User: What surface does this minibinder cover on its target, a bacterial PIN domain-containing protein?

Target: MRLLISDANVLIDIEEGELVPVLFQLPHRIATPDILFFDELESHHPELPEAGLELLPMSGDLIDEAGRQAAVHSAPSRYDMLALVLAREQECVLLTGDNPLRKLASEQGVEVHGTLWLVEQMIGEMLLSRDAARAAYERMRSRGSRLPWEKAFRRLERL

Starting binder: SVKKRLKRMFKEYREDFEELGDEGQEFYDIAEDYLNNDDDDDEAVIDRLFALFEAIAAEFTDPEDQPVLEFAGYAAASLRFLAAPP

Backbone model:
Amino acid sequence: MRLLISDANVLIDIEEGELVPVLFQLPHRIATPDILFFDELESHHPELPEAGLELLPMSGDLIDEAGRQAAVHSAPSRYDMLALVLAREQECVLLTGDNPLRKLASEQGVEVHGTLWLVEQMIGEMLLSRDAARAAYERMRSRGSRLPWEKAFRRLERL
Amino acid sequence: SVKKRLKRMFKEYREDFEELGDEGQEFYDIAEDYLNNDDDDDEAVIDRLFALFEAIAAEFTDPEDQPVLEFAGYAAASLRFLAAPP
């Protein structure tokens, strides 16, 4: 239904929460730039494409645009700039929890959501119970994910 | 990795580059050598790749040439991206 372009950290959060099968049951296309996958995700997360992650090639012009923006905006990583530039070109959602990237994306008119939003989409689609979401957040926390945990559990209680 | 994938993709496009004349063959040869060796001057090689890409893209405008030209542009841009400091 919708195309969502993800940075590496959101995908890692989902994997650490053991939510990868649920992620790809959402009525969305979930993608990341191919360069980002091969250099940041492939070595430790090689199963993501088989699970449903789309790897999108970028034209040379878009890759160069990401490089130019990365030279000006030091806080987001260079690979994160690929995701932003791709999401902007595709006029689709960018998935990130990185505050500098969220701020830059918003300034460029790109719709931004994070890991909490994704989990709440899973609950809203009846693919994940509230109790299962709580357990996933606990797994993410125990495995080192850096999310706003008080906010995450509070929002979960209000669903 | 991206470099490993580019090595594989260049092999798949080898004959297509041969059809882009001397400058296409030079693009292929320089890129393949760069991908197999770590001691080259990144800036000089990448600058040469872009110069060659611009030349072959300007000369070869037939629709049959566009897939290899799109790959060439993608490859040069990817290598520049990877060579830049983090």

Expert: It covers a mostly helical patch where the target's I35, F38, I63, Y79 and L82 lie among charged residues, including D34, D39, D64 and R78. The binder meets it with its N-terminal end and fourth helix. Every structure and outcome here is computed rather than measured. Each variant carries binder mutations and is compared with the template, the best design so far.

User: What does A77F/F81R/L82V do?

Expert: It is predicted to impair binding severely, and no reliable pose emerges. In the template, A77 sits against target G60 and I63, while F81 nestles among target I35, I63, R78, Y79 and L82. Crowding the first site and putting charge in the second could both hurt.

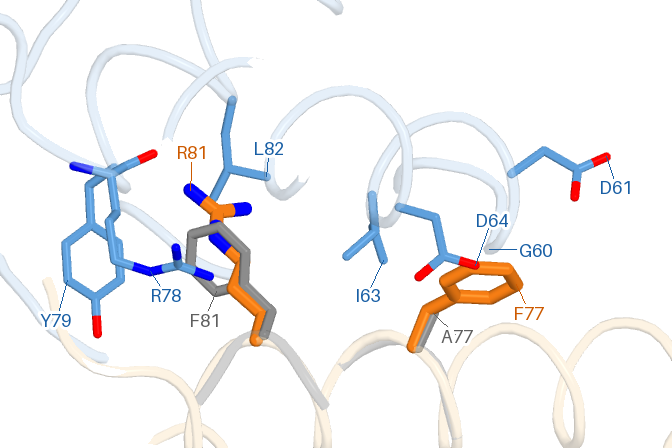
F81R and A77F overlaid on the earlier pose near target G60, I63 and R78, with old side chains gray, new ones orange and target residues blue. Only one of the repeated predictions is pictured each time, with dashes for its possible hydrogen bonds; some don't hold up in repeat predictions, and the text doesn't count them.

User: And V2Y/R5L, in the first helix?

Expert: Computed binding goes down. Y2 trades valine's packing on target D39 for D34 and F38, while L5 touches F38 as arginine does. The contacts offer no clear cause.

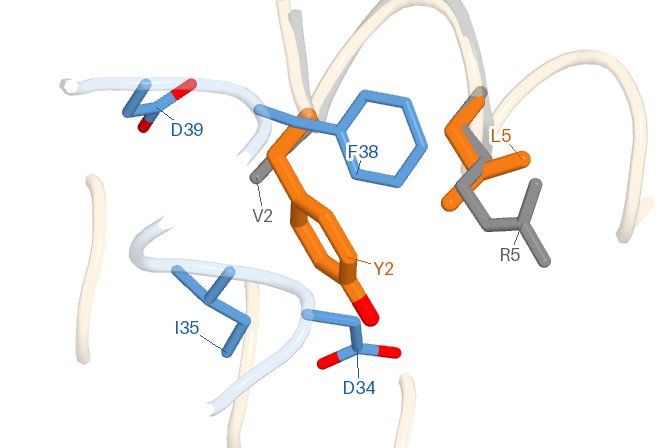
V2Y and R5L beside target D34, I35, F38 and D39.

User: What about R14K/A77H/P85R?

Expert: This is predicted to weaken binding. H77 and R85 gain hydrogen bonds to target D64 and Y79 respectively, but F81 loses target I35. The larger histidine may shift the helix. Position 14 stays off the interface.

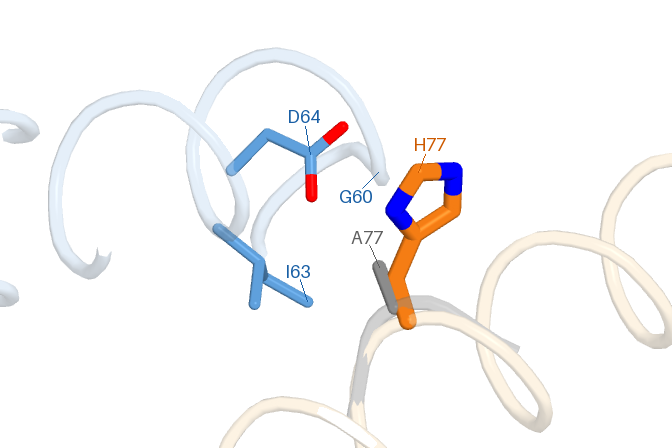
A77H with target G60, I63 and D64.

User: How does G73L/L82N/P85N fare?

Expert: It is predicted to bind more weakly. L73 reaches target G60, N82 hydrogen-bonds to target D39, and N85 rests on target Y79. However, F81 moves from target I35 toward A66 and G67, which may outweigh those additions.

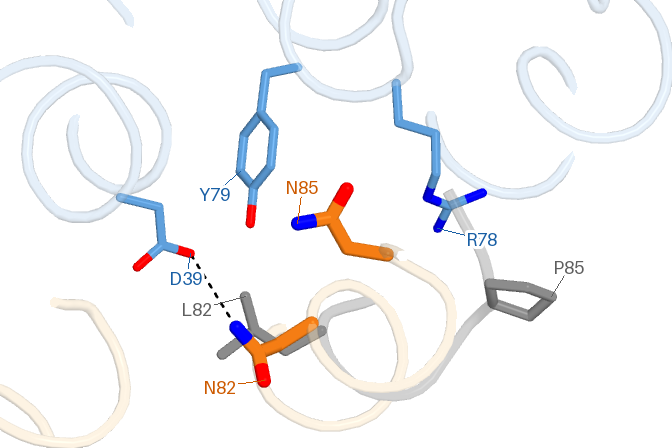
L82N and P85N near target D39, R78 and Y79.

User: S1T/F81Y?

Expert: Computed binding falls. T1 keeps the backbone hydrogen bond to target E42. Y81 bonds to the backbone of target R78 but leaves I35 and Y79, suggesting that its hydroxyl suits this largely nonpolar pocket poorly.

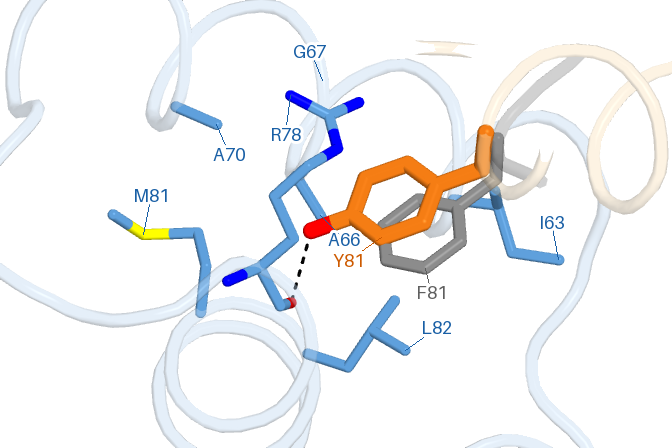
F81Y among target I63, A66, G67, R78 and L82.

User: What happens with R5Y/L6F/S78A?

Expert: It is predicted to destabilize the complex. Y5 adds a hydrogen bond to target D34, and F6 reaches target I35. Meanwhile F81 loses I35 and V2 loses its backbone bond to target D39, so the new rings may displace useful contacts.

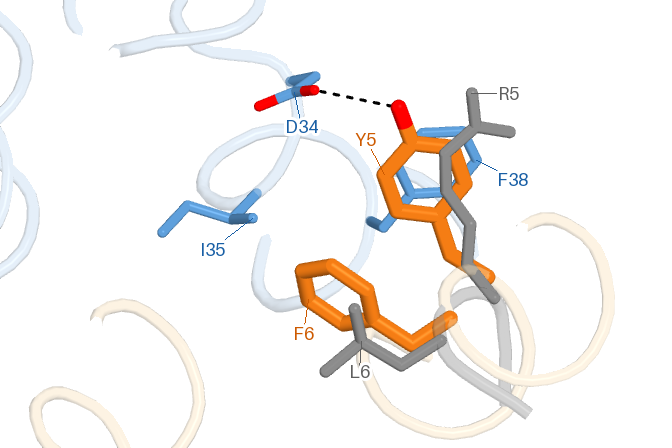
R5Y and L6F beside target D34, I35 and F38.

User: And V2M/F50K?

Expert: This is predicted to strengthen binding and becomes the template. M2 keeps target I35 and the backbone bond to D39, and reaches F38, a plausible fit for a flexible nonpolar chain. K50, in the third helix, has no stable contact but replaces a ring near acidic target D64 with positive charge. Either mutation could be responsible.

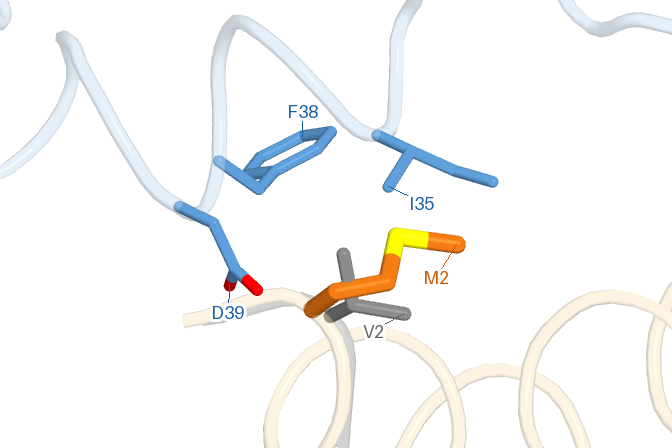
V2M with target I35, F38 and D39.

User: What does S1D/Y74F/A77Y do?

Expert: Computed binding drops sharply. D1 puts negative charge near target D39, F74 lacks the hydroxyl that bonds to target D34, and Y77 loses target I63. The salt bridge from R80 to target D64 also disappears, although K50 forms one. Several causes are plausible.

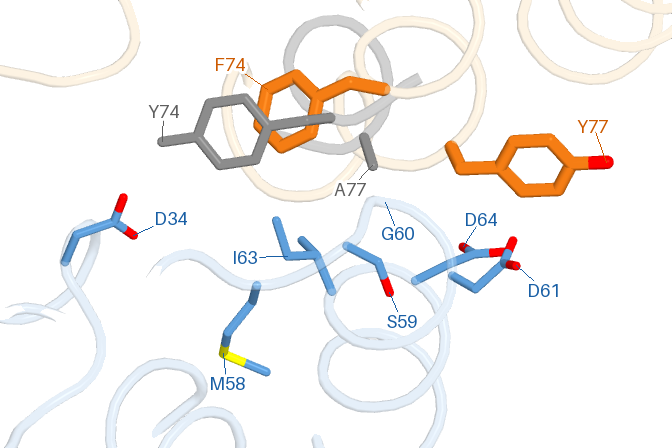
Y74F and A77Y near target D34, G60, I63 and D64.

User: And R5L/A77I?

Expert: It is predicted to bind far more weakly, with no trustworthy pose. Branched isoleucine may not fit where alanine meets target G60 and I63, though R5L, beside target F38, could share the blame.

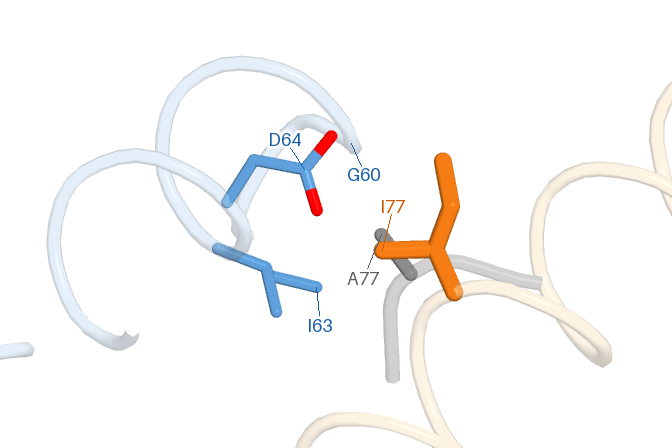
A77I near target G60, I63 and D64.

User: What about R5Y/D40E/F81L?

Expert: This is predicted to impair binding. Y5 still touches target F38, and E40 is off the interface. L81 keeps much of the pocket but loses target Y79, perhaps filling the space less well than a ring.

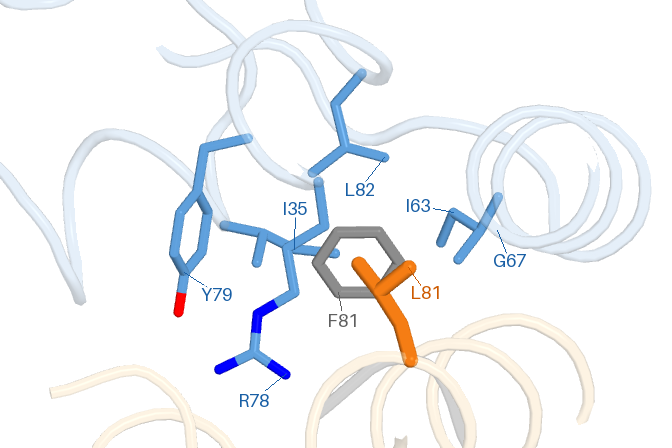
F81L among target I35, I63, R78, Y79 and L82.

User: How does R5H/I30T/D62G fare?

Expert: Computed binding goes up, and all three mutations carry forward. H5 rests on target F38 as arginine does, while positions 30 and 62 make no lasting target contact. A compact ring may suit F38, but the contacts leave the gain unexplained.

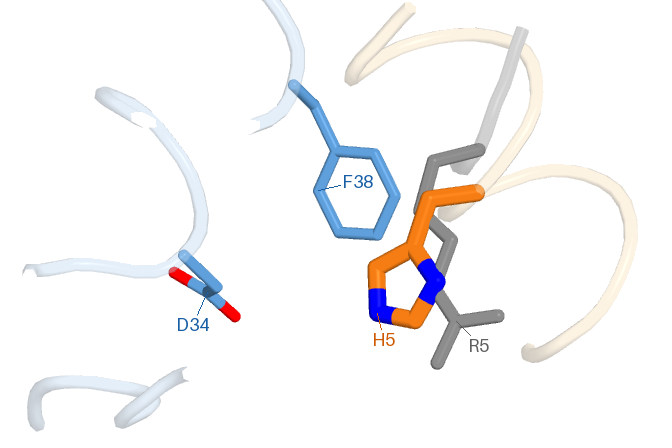
R5H beside target D34 and F38.

User: D38K/L69V?

Expert: Computed binding is essentially unchanged, so the template stays. Neither the loop position 38 nor position 69 in the fourth helix engages the target, before or after.

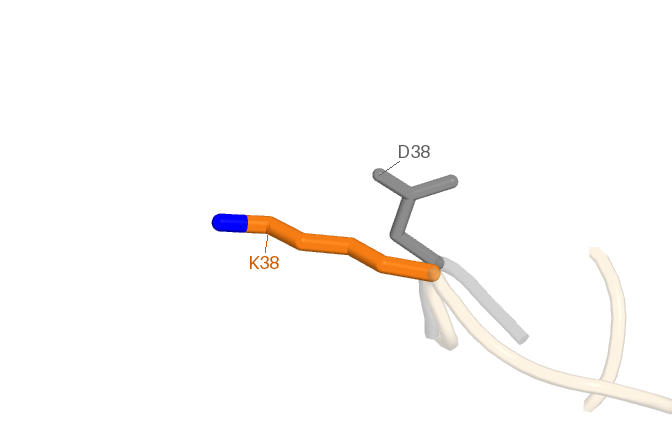
D38K, with no target residue close enough to draw.

User: And R8V/A77S?

Expert: Computed binding holds about level, and the template stays. S77 keeps alanine's packing and adds hydrogen bonds to target D64 and the G60 backbone, while K50 pairs with D64. V8 gives up arginine's faint contact with target F38. Serine appears to fit, without a net gain here.

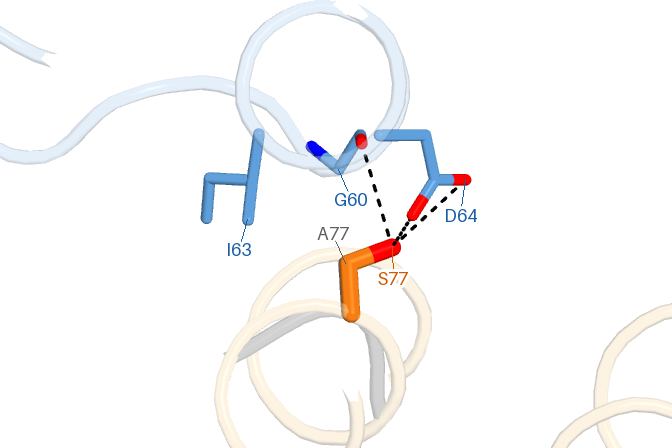
A77S with target G60, I63 and D64.

User: What does S1Y/R80E/F81I do?

Expert: It is predicted to destabilize the complex greatly. E80 replaces a salt bridge to target D64 with like charges, and I81 loses target I35, Y79 and L82. Both probably outweigh Y1's new contact with target S43.

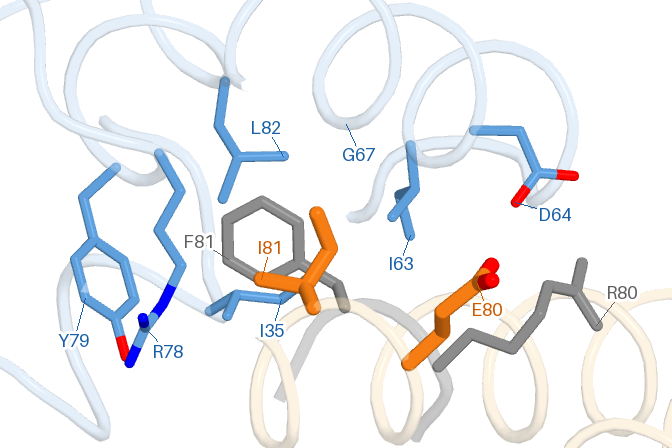
F81I and R80E near target I35, I63, D64 and Y79.

User: And R80Y/L82R/A84K?

Expert: Computed binding declines. R82 forms a salt bridge with target D39, and the K84 backbone bonds to target R78. But Y80 leaves target D64 to K50, and F81 again slips off target I35, possibly at greater cost.

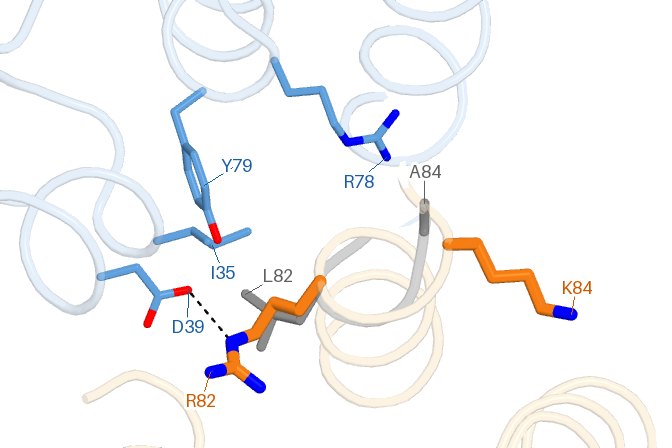
L82R and A84K near target D39, R78 and Y79.

User: What about R80K/F81N/L82F?

Expert: The variant is predicted to bind more weakly. K80 only grazes target D64, and N81 hydrogen-bonds to D64 while leaving most of the pocket. The binder's F82 takes over that pocket, but M2 loses target F38. A ring supplied from the neighboring position seems an incomplete substitute.

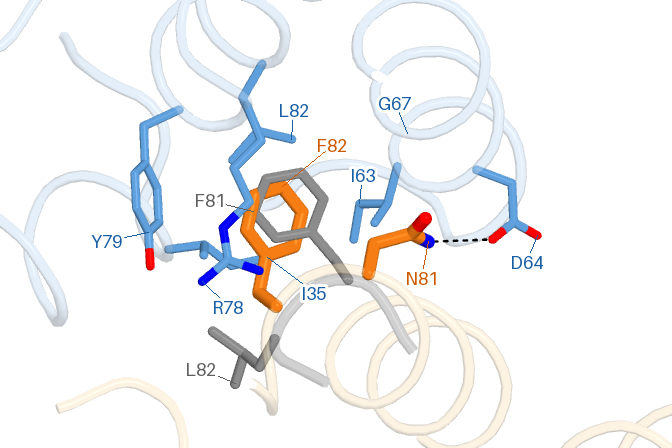
F81N and L82F among target I35, I63, D64, R78 and Y79.

User: E15K/D40E?

Expert: Computed binding barely moves, and the template stays. Both positions lie off the interface. This hints that the earlier loss with R5Y/D40E/F81L comes from the other two mutations.

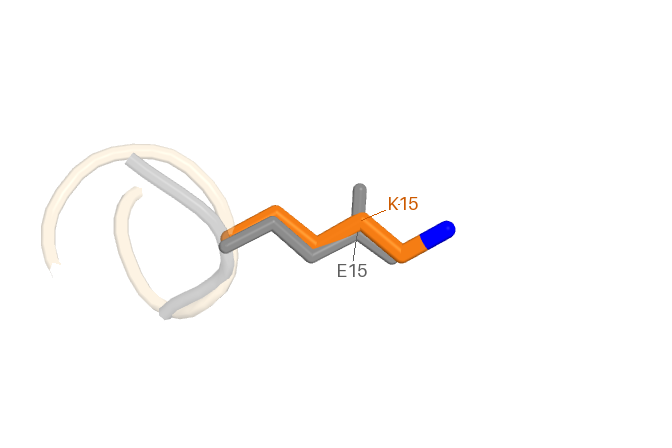
E15K, with no target residue near enough to show.

User: And M9Q/A77S/R80K?

Expert: This is predicted to improve binding and becomes the template. S77 again bonds to target G60 and D64. K80 only brushes D64, while K50 supplies the salt bridge. F81 adds target G67, Y74 loses target I63, and Q9 has no steady target contact. Since A77S and R80K each appear in variants that do not improve, the combination or Q9 may matter.

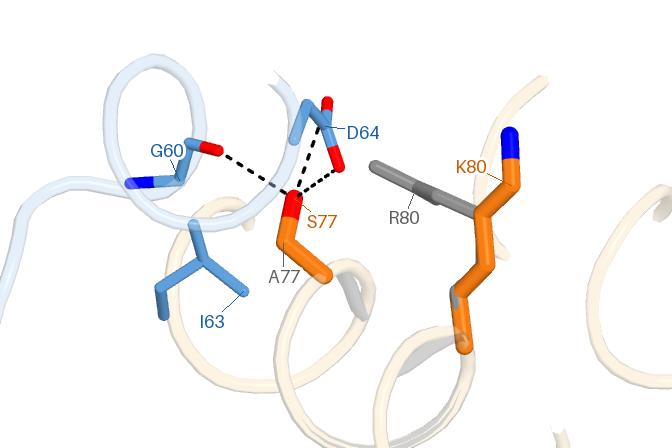
A77S and R80K beside target G60, I63 and D64.

User: Which design is best overall?

Expert: That one, carrying V2M/R5H/M9Q/I30T/F50K/D62G/A77S/R80K. It is predicted to bind much more tightly than the start, with a confidently modelled interface.

Final binder: SMKKHLKRQFKEYREDFEELGDEGQEFYDTAEDYLNNDDDDDEAVIDRLKALFEAIAAEFTGPEDQPVLEFAGYAASSLKFLAAPP

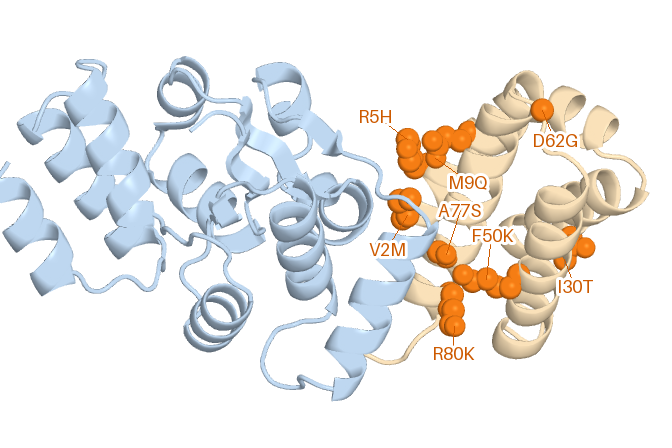
The final complex, with the target pale blue, the binder pale orange and side chains that differ from the start as orange spheres.

User: What does this target want from a binder?

Expert: The predictions favor phenylalanine at binder position 81, seated among target I35, I63, R78, Y79 and L82. Every variant replacing it ranks lower. They favor a small residue at 77, alanine or serine, against target G60 and I63, and a positive partner for target D64, from position 50 or 80.

In the first helix, the favored design places methionine at 2 and histidine at 5 against target F38. It retains Y74's hydroxyl for target D34, and backbone bonds from positions 1 and 2 to target E42 and D39.

The predictions argue against bulk at 77, acidic residues at 1 or 80, and extra contacts that come with F81 leaving target I35. Because the mutations come in groups, these preferences remain inferences.